The surface covered by this nanobody lay on a PEP-utilising enzyme mobile domain-containing protein from Arachnida. It was made of helical stretches, bordered by loops and a short piece of strand.

Target sequence: MAPGSMMRGTPVCAGQVKAPVCVVTTLEDADQIQQGDILVTYATDVGWSPYFPLLGGIVTELGGLISHGAVIAREFGLPSIVGVHGATRQFQSGQIVLLDGSQGTIGLAVAE

Starting nanobody sequence: EVQLLESGGGEVQPGGSLRLSCAASGFTISSYVMSWYRQAPGKQREWVSTIGRSGLPLYAESVKGRFTISRDNAKNTLYLQMSSLRAEDTAVYYCAKTEREADYETGLNKPHLYWGQGTLVTVKP

Structure prediction before any mutation:
């Protein structure tokens, strides 16, 4: 992903979070997630529930304002955007990103 | 100061029931997302159940239909009613509070988890 680039999606829960992204496309690999990580995946369902209290944010490729992940994100106050097509291919686990759940953006964090 | 004190653990036979309690002090329990986690010997801590600020409960698939999370706001206490207990439910059970406050130095909204000390549940083989 080019420096300074950002991807856009549908805002579903407000808040900004700067944290490592964890790209996880199957639940079998979800044990990689560290407290505070921003999860990037295709979609979430009840199987992802263990991670919601630990996450800093959620970004999904699929889903809309009333999707399962959007409802849970709002209930938990978890910064989130949905419908970010290609996010699982554009990010790599460990990259530091800024997720803006208010503006509906995610991009590589600027180095300090 | 935030404190979480779990109780209600003990030994039970398979198929038995226990009710765990988590007495909270230093904050109003209904204003926060509250969870139960457990850690079996030699395993990583795993999520069991969460109750949202509105009272919406979520459960791990392995406990759904057997465990019930609830809270008593007058007593400022979180509960986990466990039934149909199995040997694989043996673990130390932890109460957790999730807080998402802005970090003054970064200005970003990060989760902070506050943990209790745990209560041991042993289900005999």
């Amino acid at each position: 992903m080019a420096p300074g680039s950002m991807m856009r999606g549908t805002p579903v829960c407000a808040g900004q979070v700067k944290a490592p992204v964890c790209v996880v496309t199957t639940l079998e690999d979800a044990d990689q997630i560290q407290q505070g990580d921003i999860l990037v995946t295709y979609a979430t369902d009840v199987g992802w529930s263990p991670y919601f209290p630990l996450l800093g944010g959620i970004v999904t490729e699929l889903g809309g304002l009333i999707s399962h992940g959007a409802v849970i994100a709002r209930e938990f106050g978890l910064p989130s955007i949905v419908g970010v097509h290609g996010a699982t291919r554009q990010f790599q686990s460990g990259q530091i990103v800024l997720l803006d759940g208010s503006q509906g953006t995610i991009g590589l964090a600027v180095a300090e | 100061e935030v404190q979480l004190l779990e109780s209600g653990g003990g030994e039970v036979q398979p198929g038995g029931s226990l009710r765990l309690s988590c007495a909270a002090s230093g904050f109003t329990i209904s204003s926060y997302v509250m969870s139960w986690y457990r850690q079996a010997p030699g395993k990583q801590r795993e999520w069991v159940s969460t109750i949202g600020r509105s009272g919406l409960p979520l459960y791990a698939e392995s406990v759904k239909g057997r465990f019930t999370i609830s809270r008593d706001n007058a007593k400022n206490t979180l509960y986990l009613q466990m039934s149909s207990l199995r040997a694989e439910d043996t673990a130390v059970y932890y109460c957790a509070k999730t807080e998402r406050e802005a970090d003054y130095e970064t200005g970003l909204n990060k989760p902070h988890l506050y943990w209790g000390q745990g209560t041991l549940v042993t289900v005999k083989p």

The target's helices supplied S49, P50, F52, P53 and L54, along with V71, I72, R74, E75 and F76. Its strand contributed V17 and K18, and its loops Q35, G36, L55, G77 and L78. Numbering is sequential along each chain, and all edits were made in the nanobody. Every structure and binding effect described here came from computation, not experiment.

## Candidate 1: position 109

The edit N to L at position 109, in CDR3, made the modelled interaction far stronger. The starting nanobody could not be placed reliably on the target. Now its L109 rested against target G15 and formed a backbone-to-backbone hydrogen bond with target Q16. A nonpolar side chain probably settled against this edge more readily than an amide, which is costly to strip of water. This became the best design so far.

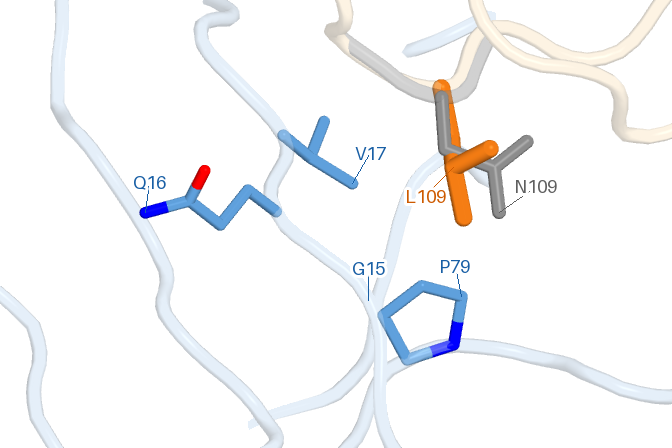
N to L at position 109 beside target G15, Q16 and V17, with the old side chain gray, the new one orange and target residues blue. The close-ups each come from a single predicted structure, whose polar contacts are dashed; the description keeps to bonds found in a majority of the models.

## Candidate 2: positions 50, 56 and 100

This candidate combined T to I at position 50, L to Y at position 56 and R to N at position 100. The predicted loss was large, and the edits were dropped. No dependable pose remained. Previously, binder T50 and L56 had touched target F76 and E75 respectively, while binder R100 lay against target L78 and hydrogen-bonded to the backbone of target F52, L55 and F76. Asparagine was probably too short to span those groups, although the other edits may also have hurt.

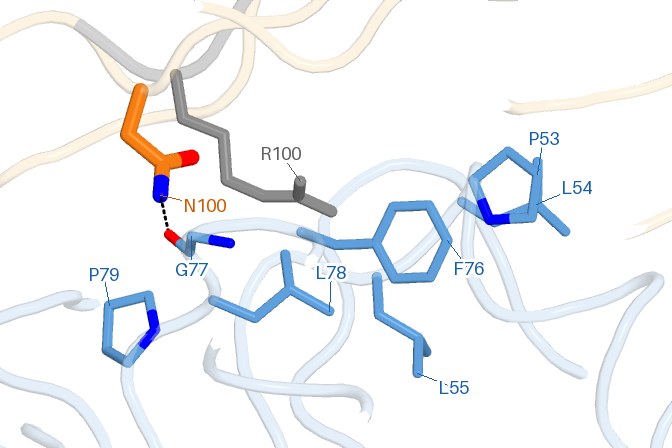
R to N at position 100 among target L55, F76 and L78.

## Candidate 3: positions 54, 101 and 111

Predicted binding was improved by S to G at position 54, E to Y at position 101 and P to V at position 111, and all were carried forward. Binder G54 gave up serine's side-chain hydrogen bond to target E75 but kept the backbone one, and the backbones of binder R53 and L56 now also bonded to that glutamate. Glycine may have let CDR2 fold more closely around it. Binder T50 additionally reached target P53.

Binder V111 kept the backbone bond to target Q35 and packed against target Q35 and G36, losing proline's contacts with target L54, L55 and G56. Position 101 made no lasting contact before or after. No single edit could be credited.

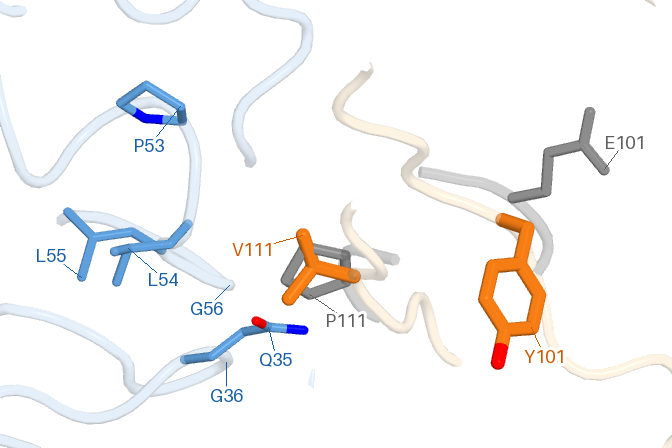
P to V at position 111 and E to Y at position 101, with target Q35, G36 and L54.

## Candidate 4: positions 52, 108 and 111

With G to H at position 52, L to T at position 108 and V to Y at position 111, the candidate was far inferior by the score and was discarded. Its placement became uncertain. Binder G52 had grazed target E75 and F76, binder L108 had covered target Q16 and K18, and binder V111 had sat on target Q35 and G36. The new rings may have crowded these sites, while threonine offered less nonpolar surface than leucine.

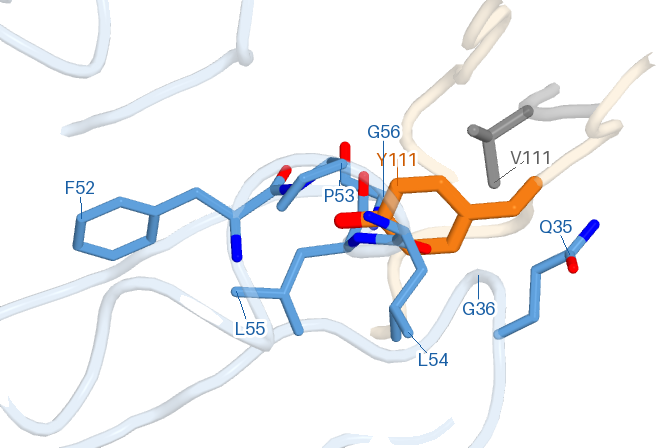
V to Y at position 111, overlaid on the earlier pose near target Q35, G36 and L54.

## Candidate 5: positions 52, 53 and 108

The edits were G to F at position 52, R to H at position 53 and L to Y at position 108. The modelled interaction got far weaker, so none was kept. Binder F52 packed against target I72, E75 and F76, and binder Y108 gained target L98. However, binder H53 lost arginine's hydrogen bonds to target R74 and E75, and binder G54 and L56 also let go of that glutamate. Added packing apparently could not repay the disruption of CDR2's hydrogen bonds.

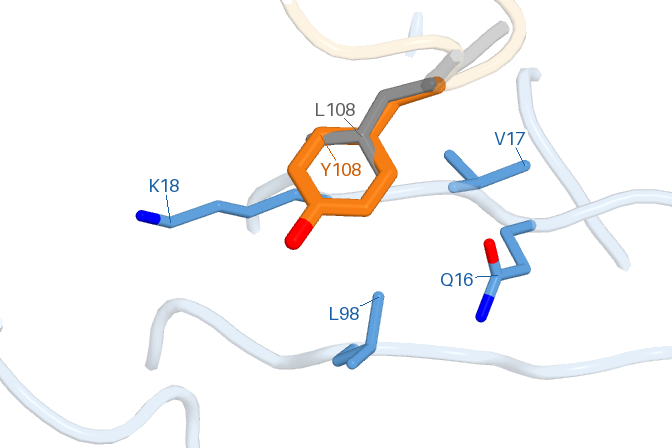
L to Y at position 108 beside target Q16, K18 and L98.

## Candidate 6: positions 53, 58 and 112

Together, R to L at position 53, L to Y at position 58 and H to R at position 112 gave a predicted gain, making this the best design so far. Binder L53 lost arginine's side-chain bonds to the target backbone, but kept the backbone-to-backbone bond with target E75 and packed against that residue. Binder Y58 lay on target F76, whereas leucine had also touched target I72. Position 112 still only brushed target Q35. Aromatic pairing and nonpolar cover for the glutamate may have helped, though neither was isolated here.

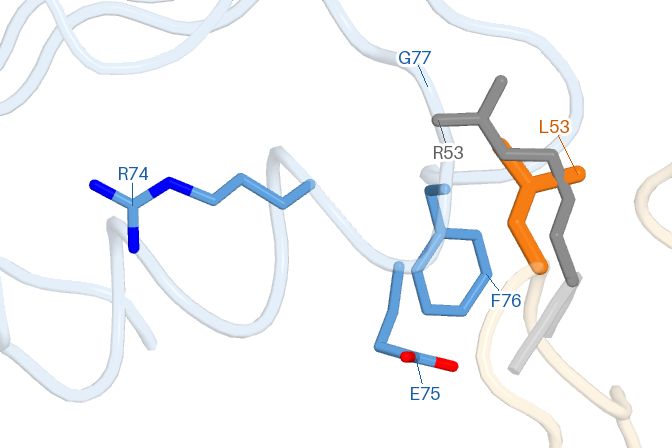
R to L at position 53 beside target R74, E75 and F76.

## Candidate 7: positions 35, 55 and 107

S to T at position 35, G to I at position 55 and G to E at position 107 were predicted to impair binding greatly and were set aside. Binder T35 still skimmed target P53, binder I55 kept its backbone bond to target E75, and binder E107 just reached target K18. Elsewhere, binder V111 lost its hydrogen bond to target Q35. These small shifts hardly explained the outcome, but replacing glycines may have strained the loops.

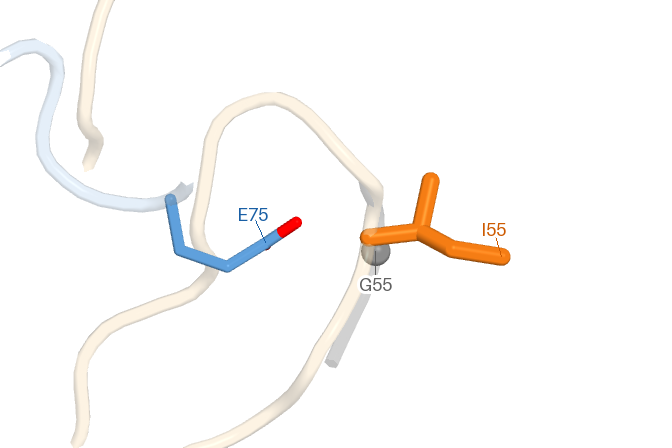
G to I at position 55 next to target E75.

## Candidate 8: positions 33, 58 and 112

After V to I at position 33, Y to W at position 58 and R to N at position 112, predicted binding was essentially unchanged. Binder I33 met target F76 as valine had, and binder N112 remained marginal to target Q35. Binder W58 extended beyond target F76 to target F52 and E75. There seemed to be room for larger hydrophobic groups here, without evident reward, and the edits were not retained.

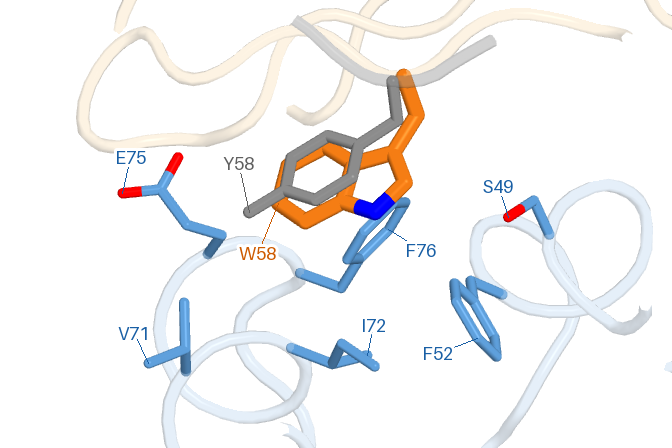
Y to W at position 58 among target F52, E75 and F76.

## Candidate 9: positions 55, 109 and 113

G to V at position 55, L to V at position 109 and L to D at position 113 brought a large predicted loss. The candidate had no reliable pose and was dropped. In the best design so far, binder G55 bonded to target E75, and binder L109 and L113 packed against target V17 and L54 respectively. Plausible causes included a stiffer CDR2, a shorter reach at position 109 and a charge placed against the target's leucine.

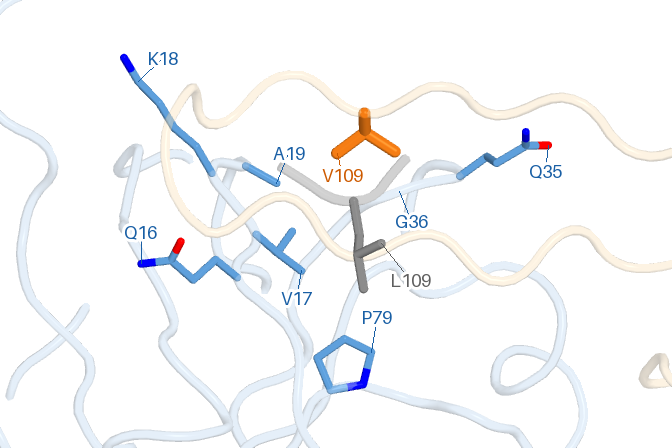
L to V at position 109, overlaid on the earlier pose near target Q16, V17 and K18.

## Candidate 10: positions 100, 108 and 113

This candidate carried R to V at position 100, L to Q at position 108 and L to F at position 113. Predicted binding was sharply reduced, and the edits were abandoned. The complex was no longer well defined. Valine could not supply the side-chain hydrogen bonds that binder R100 had made to the target backbone, a likely cause. The other edits may have disturbed packing on target K18 and L54.

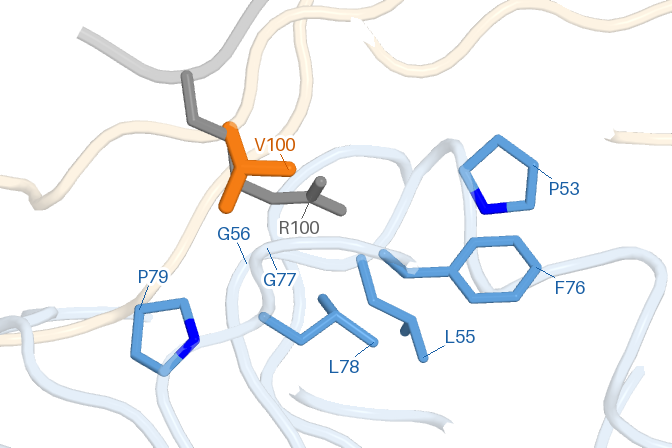
R to V at position 100, overlaid on the earlier pose near target L55, F76 and L78.

## Candidate 11: position 53

On its own, L to N at position 53 made the modelled interaction weaker, so leucine stayed. Binder N53 preserved the existing contacts with target E75 and added hydrogen bonds to it, while binder V111 lost its packing on target Q35. New hydrogen bonds need not help, because polar groups must first surrender their bonds to water. That cost may have favored leucine here.

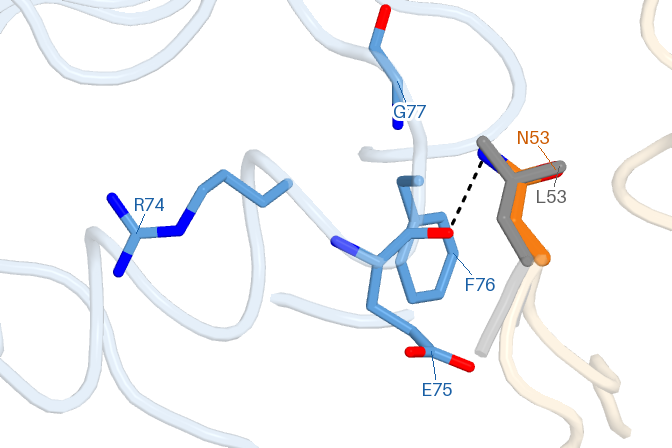
L to N at position 53 beside target R74, E75 and F76.

## Candidate 12: positions 56, 58 and 100

L to K at position 56, Y to R at position 58 and R to N at position 100 left the candidate far inferior by the score. It lacked a trustworthy pose and was not kept. Charged side chains had replaced those packing on target E75 and F76, and binder R100 was again shortened. Any attraction between the new lysine and target E75 was apparently too small to compensate.

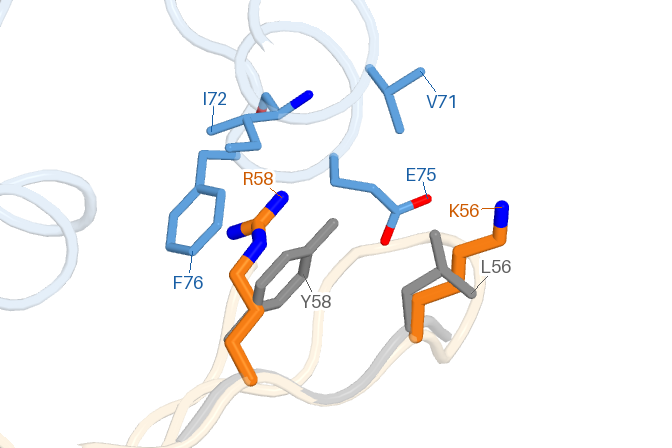
Y to R at position 58 and L to K at position 56, overlaid on the earlier pose near target E75 and F76.

## Candidate 13: positions 55, 100 and 109

The edits G to R at position 55, R to L at position 100 and L to F at position 109 were predicted to impair binding severely and were discarded. No clear binding geometry emerged. Leucine could mimic arginine's nonpolar stem but not its hydrogen-bonding tip. Losing the glycine beside target E75, or forcing a ring against target V17, may have added to the damage.

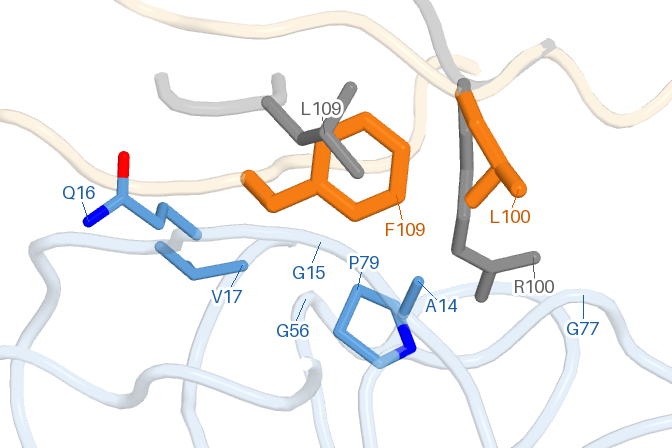
R to L at position 100 and L to F at position 109, overlaid on the earlier pose near target V17, G77 and P79.

## Candidate 14: positions 53, 98 and 111

Here L to R at position 53 and V to P at position 111 restored starting residues, alongside T to L at position 98. The modelled interaction got much weaker, and none was adopted. Binder L98 packed against target P53, but lacked the hydroxyl that had bonded to its backbone. Binder P111 lost valine's hydrogen bond and packing with target Q35. Binder R53 gained a bond to the backbone of target R74 but stopped packing on target E75. Any of these losses could have mattered.

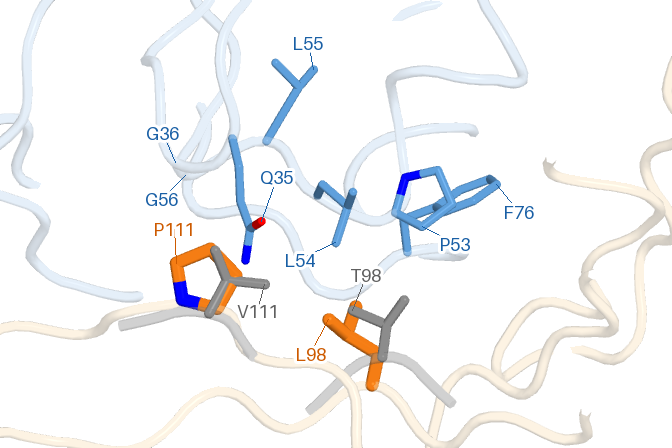
V to P at position 111 and T to L at position 98, with target Q35, G36 and P53.

## Candidate 15: positions 58, 100 and 113

With Y to K at position 58, R to S at position 100 and L to I at position 113, predicted binding was greatly reduced. The nanobody found no convincing placement, and the edits were dropped. Serine was probably too short to replace binder R100, although removing the ring beside target F76 and reshaping the contact with target L54 clouded the attribution.

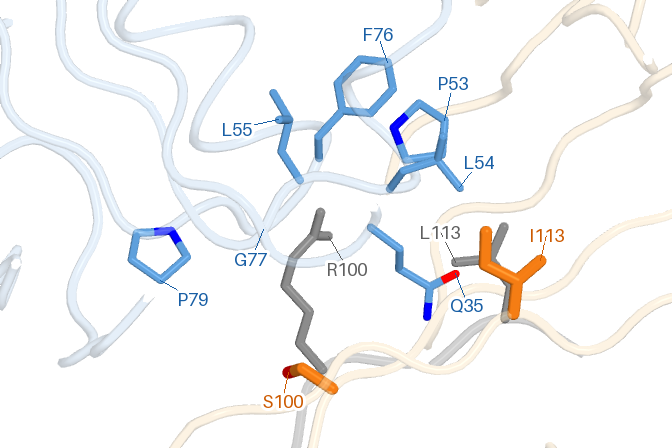
R to S at position 100 and L to I at position 113, overlaid on the earlier pose near target L54, L55 and F76.

## Candidate 16: positions 35, 58 and 109

S to R at position 35, Y to L at position 58 and L to M at position 109 produced a large predicted loss and were not kept. The pose became unreliable. Leucine at position 58 had been compatible with a defined complex earlier, which cast suspicion on the other edits. Arginine may not have fitted where serine grazed target P53, or flexible methionine may have packed less well on target V17.

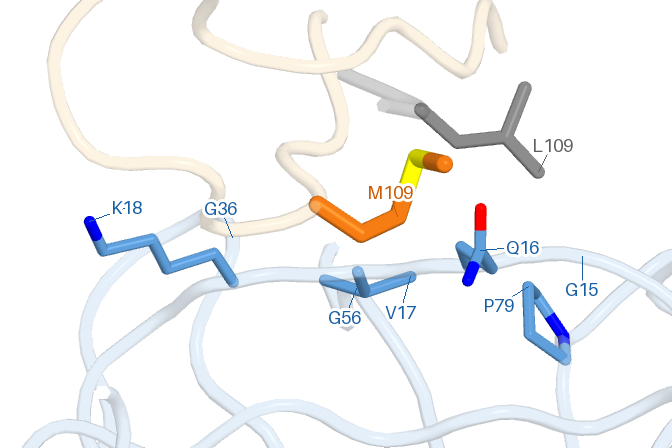
L to M at position 109, overlaid on the earlier pose near target Q16, V17 and K18.

## Candidate 17: position 102

A to I at position 102 left predicted binding about the same. Neither side chain made a persistent contact with the target, so the added bulk presumably had nothing to cover. Binder V111 lost its hydrogen bond to target Q35 without clear penalty, suggesting that this bond alone was not decisive. The edit was not carried forward.

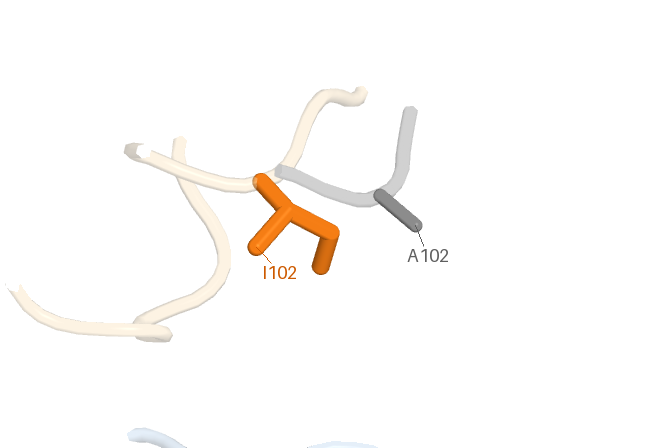
A to I at position 102, with the old binder laid onto the new pose and no target residue close enough to draw.

## What the predictions favored

Candidate 6 was the best overall, far superior to the start by the score and with a confidently modelled interface. It differed from the start in L53, G54, Y58, Y101, L109, V111 and R112.

Final nanobody sequence: EVQLLESGGGEVQPGGSLRLSCAASGFTISSYVMSWYRQAPGKQREWVSTIGLGGLPYYAESVKGRFTISRDNAKNTLYLQMSSLRAEDTAVYYCAKTERYADYETGLLKVRLYWGQGTLVTVKP

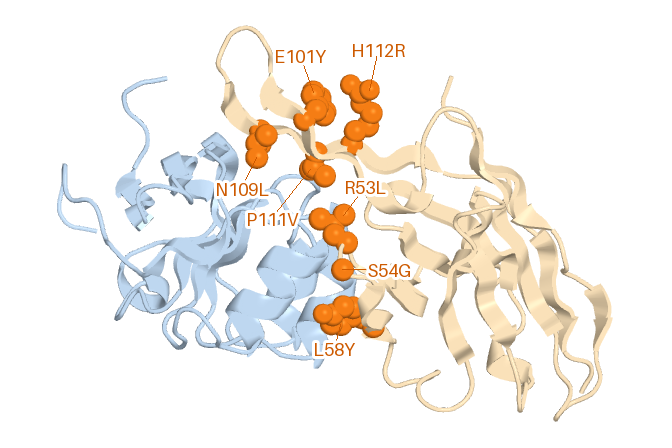
The whole final complex, with the target pale blue, the binder pale orange and side chains differing from the start as orange spheres.

The predictions favored a CDR2 whose backbone, from positions 53 to 56, hydrogen-bonded to target E75, with glycines at 52, 54 and 55 and leucines at 53 and 56. Binder V33, T50 and an aromatic residue at 58 surrounded target F76, while framework W47 covered target S49 and P50.

In CDR3, they favored threonine at 98 and arginine at 100, both bonding to the target backbone. Nonpolar side chains completed the interface: binder L108 on target K18, binder L109 on target V17, binder V111 on target Q35, G36 and L54, and binder L113 on target L54. Single edits established the preference for leucine over asparagine at 109 and 53, whereas the other preferences were inferred from contacts and combined edits.

The predictions argued against replacing binder R100 or L109, enlarging binder G52 or G55, or putting charges at the hydrophobic contacts, since every candidate that did so after the pose formed suffered a large predicted loss. Extra contacts alone did not ensure a predicted gain.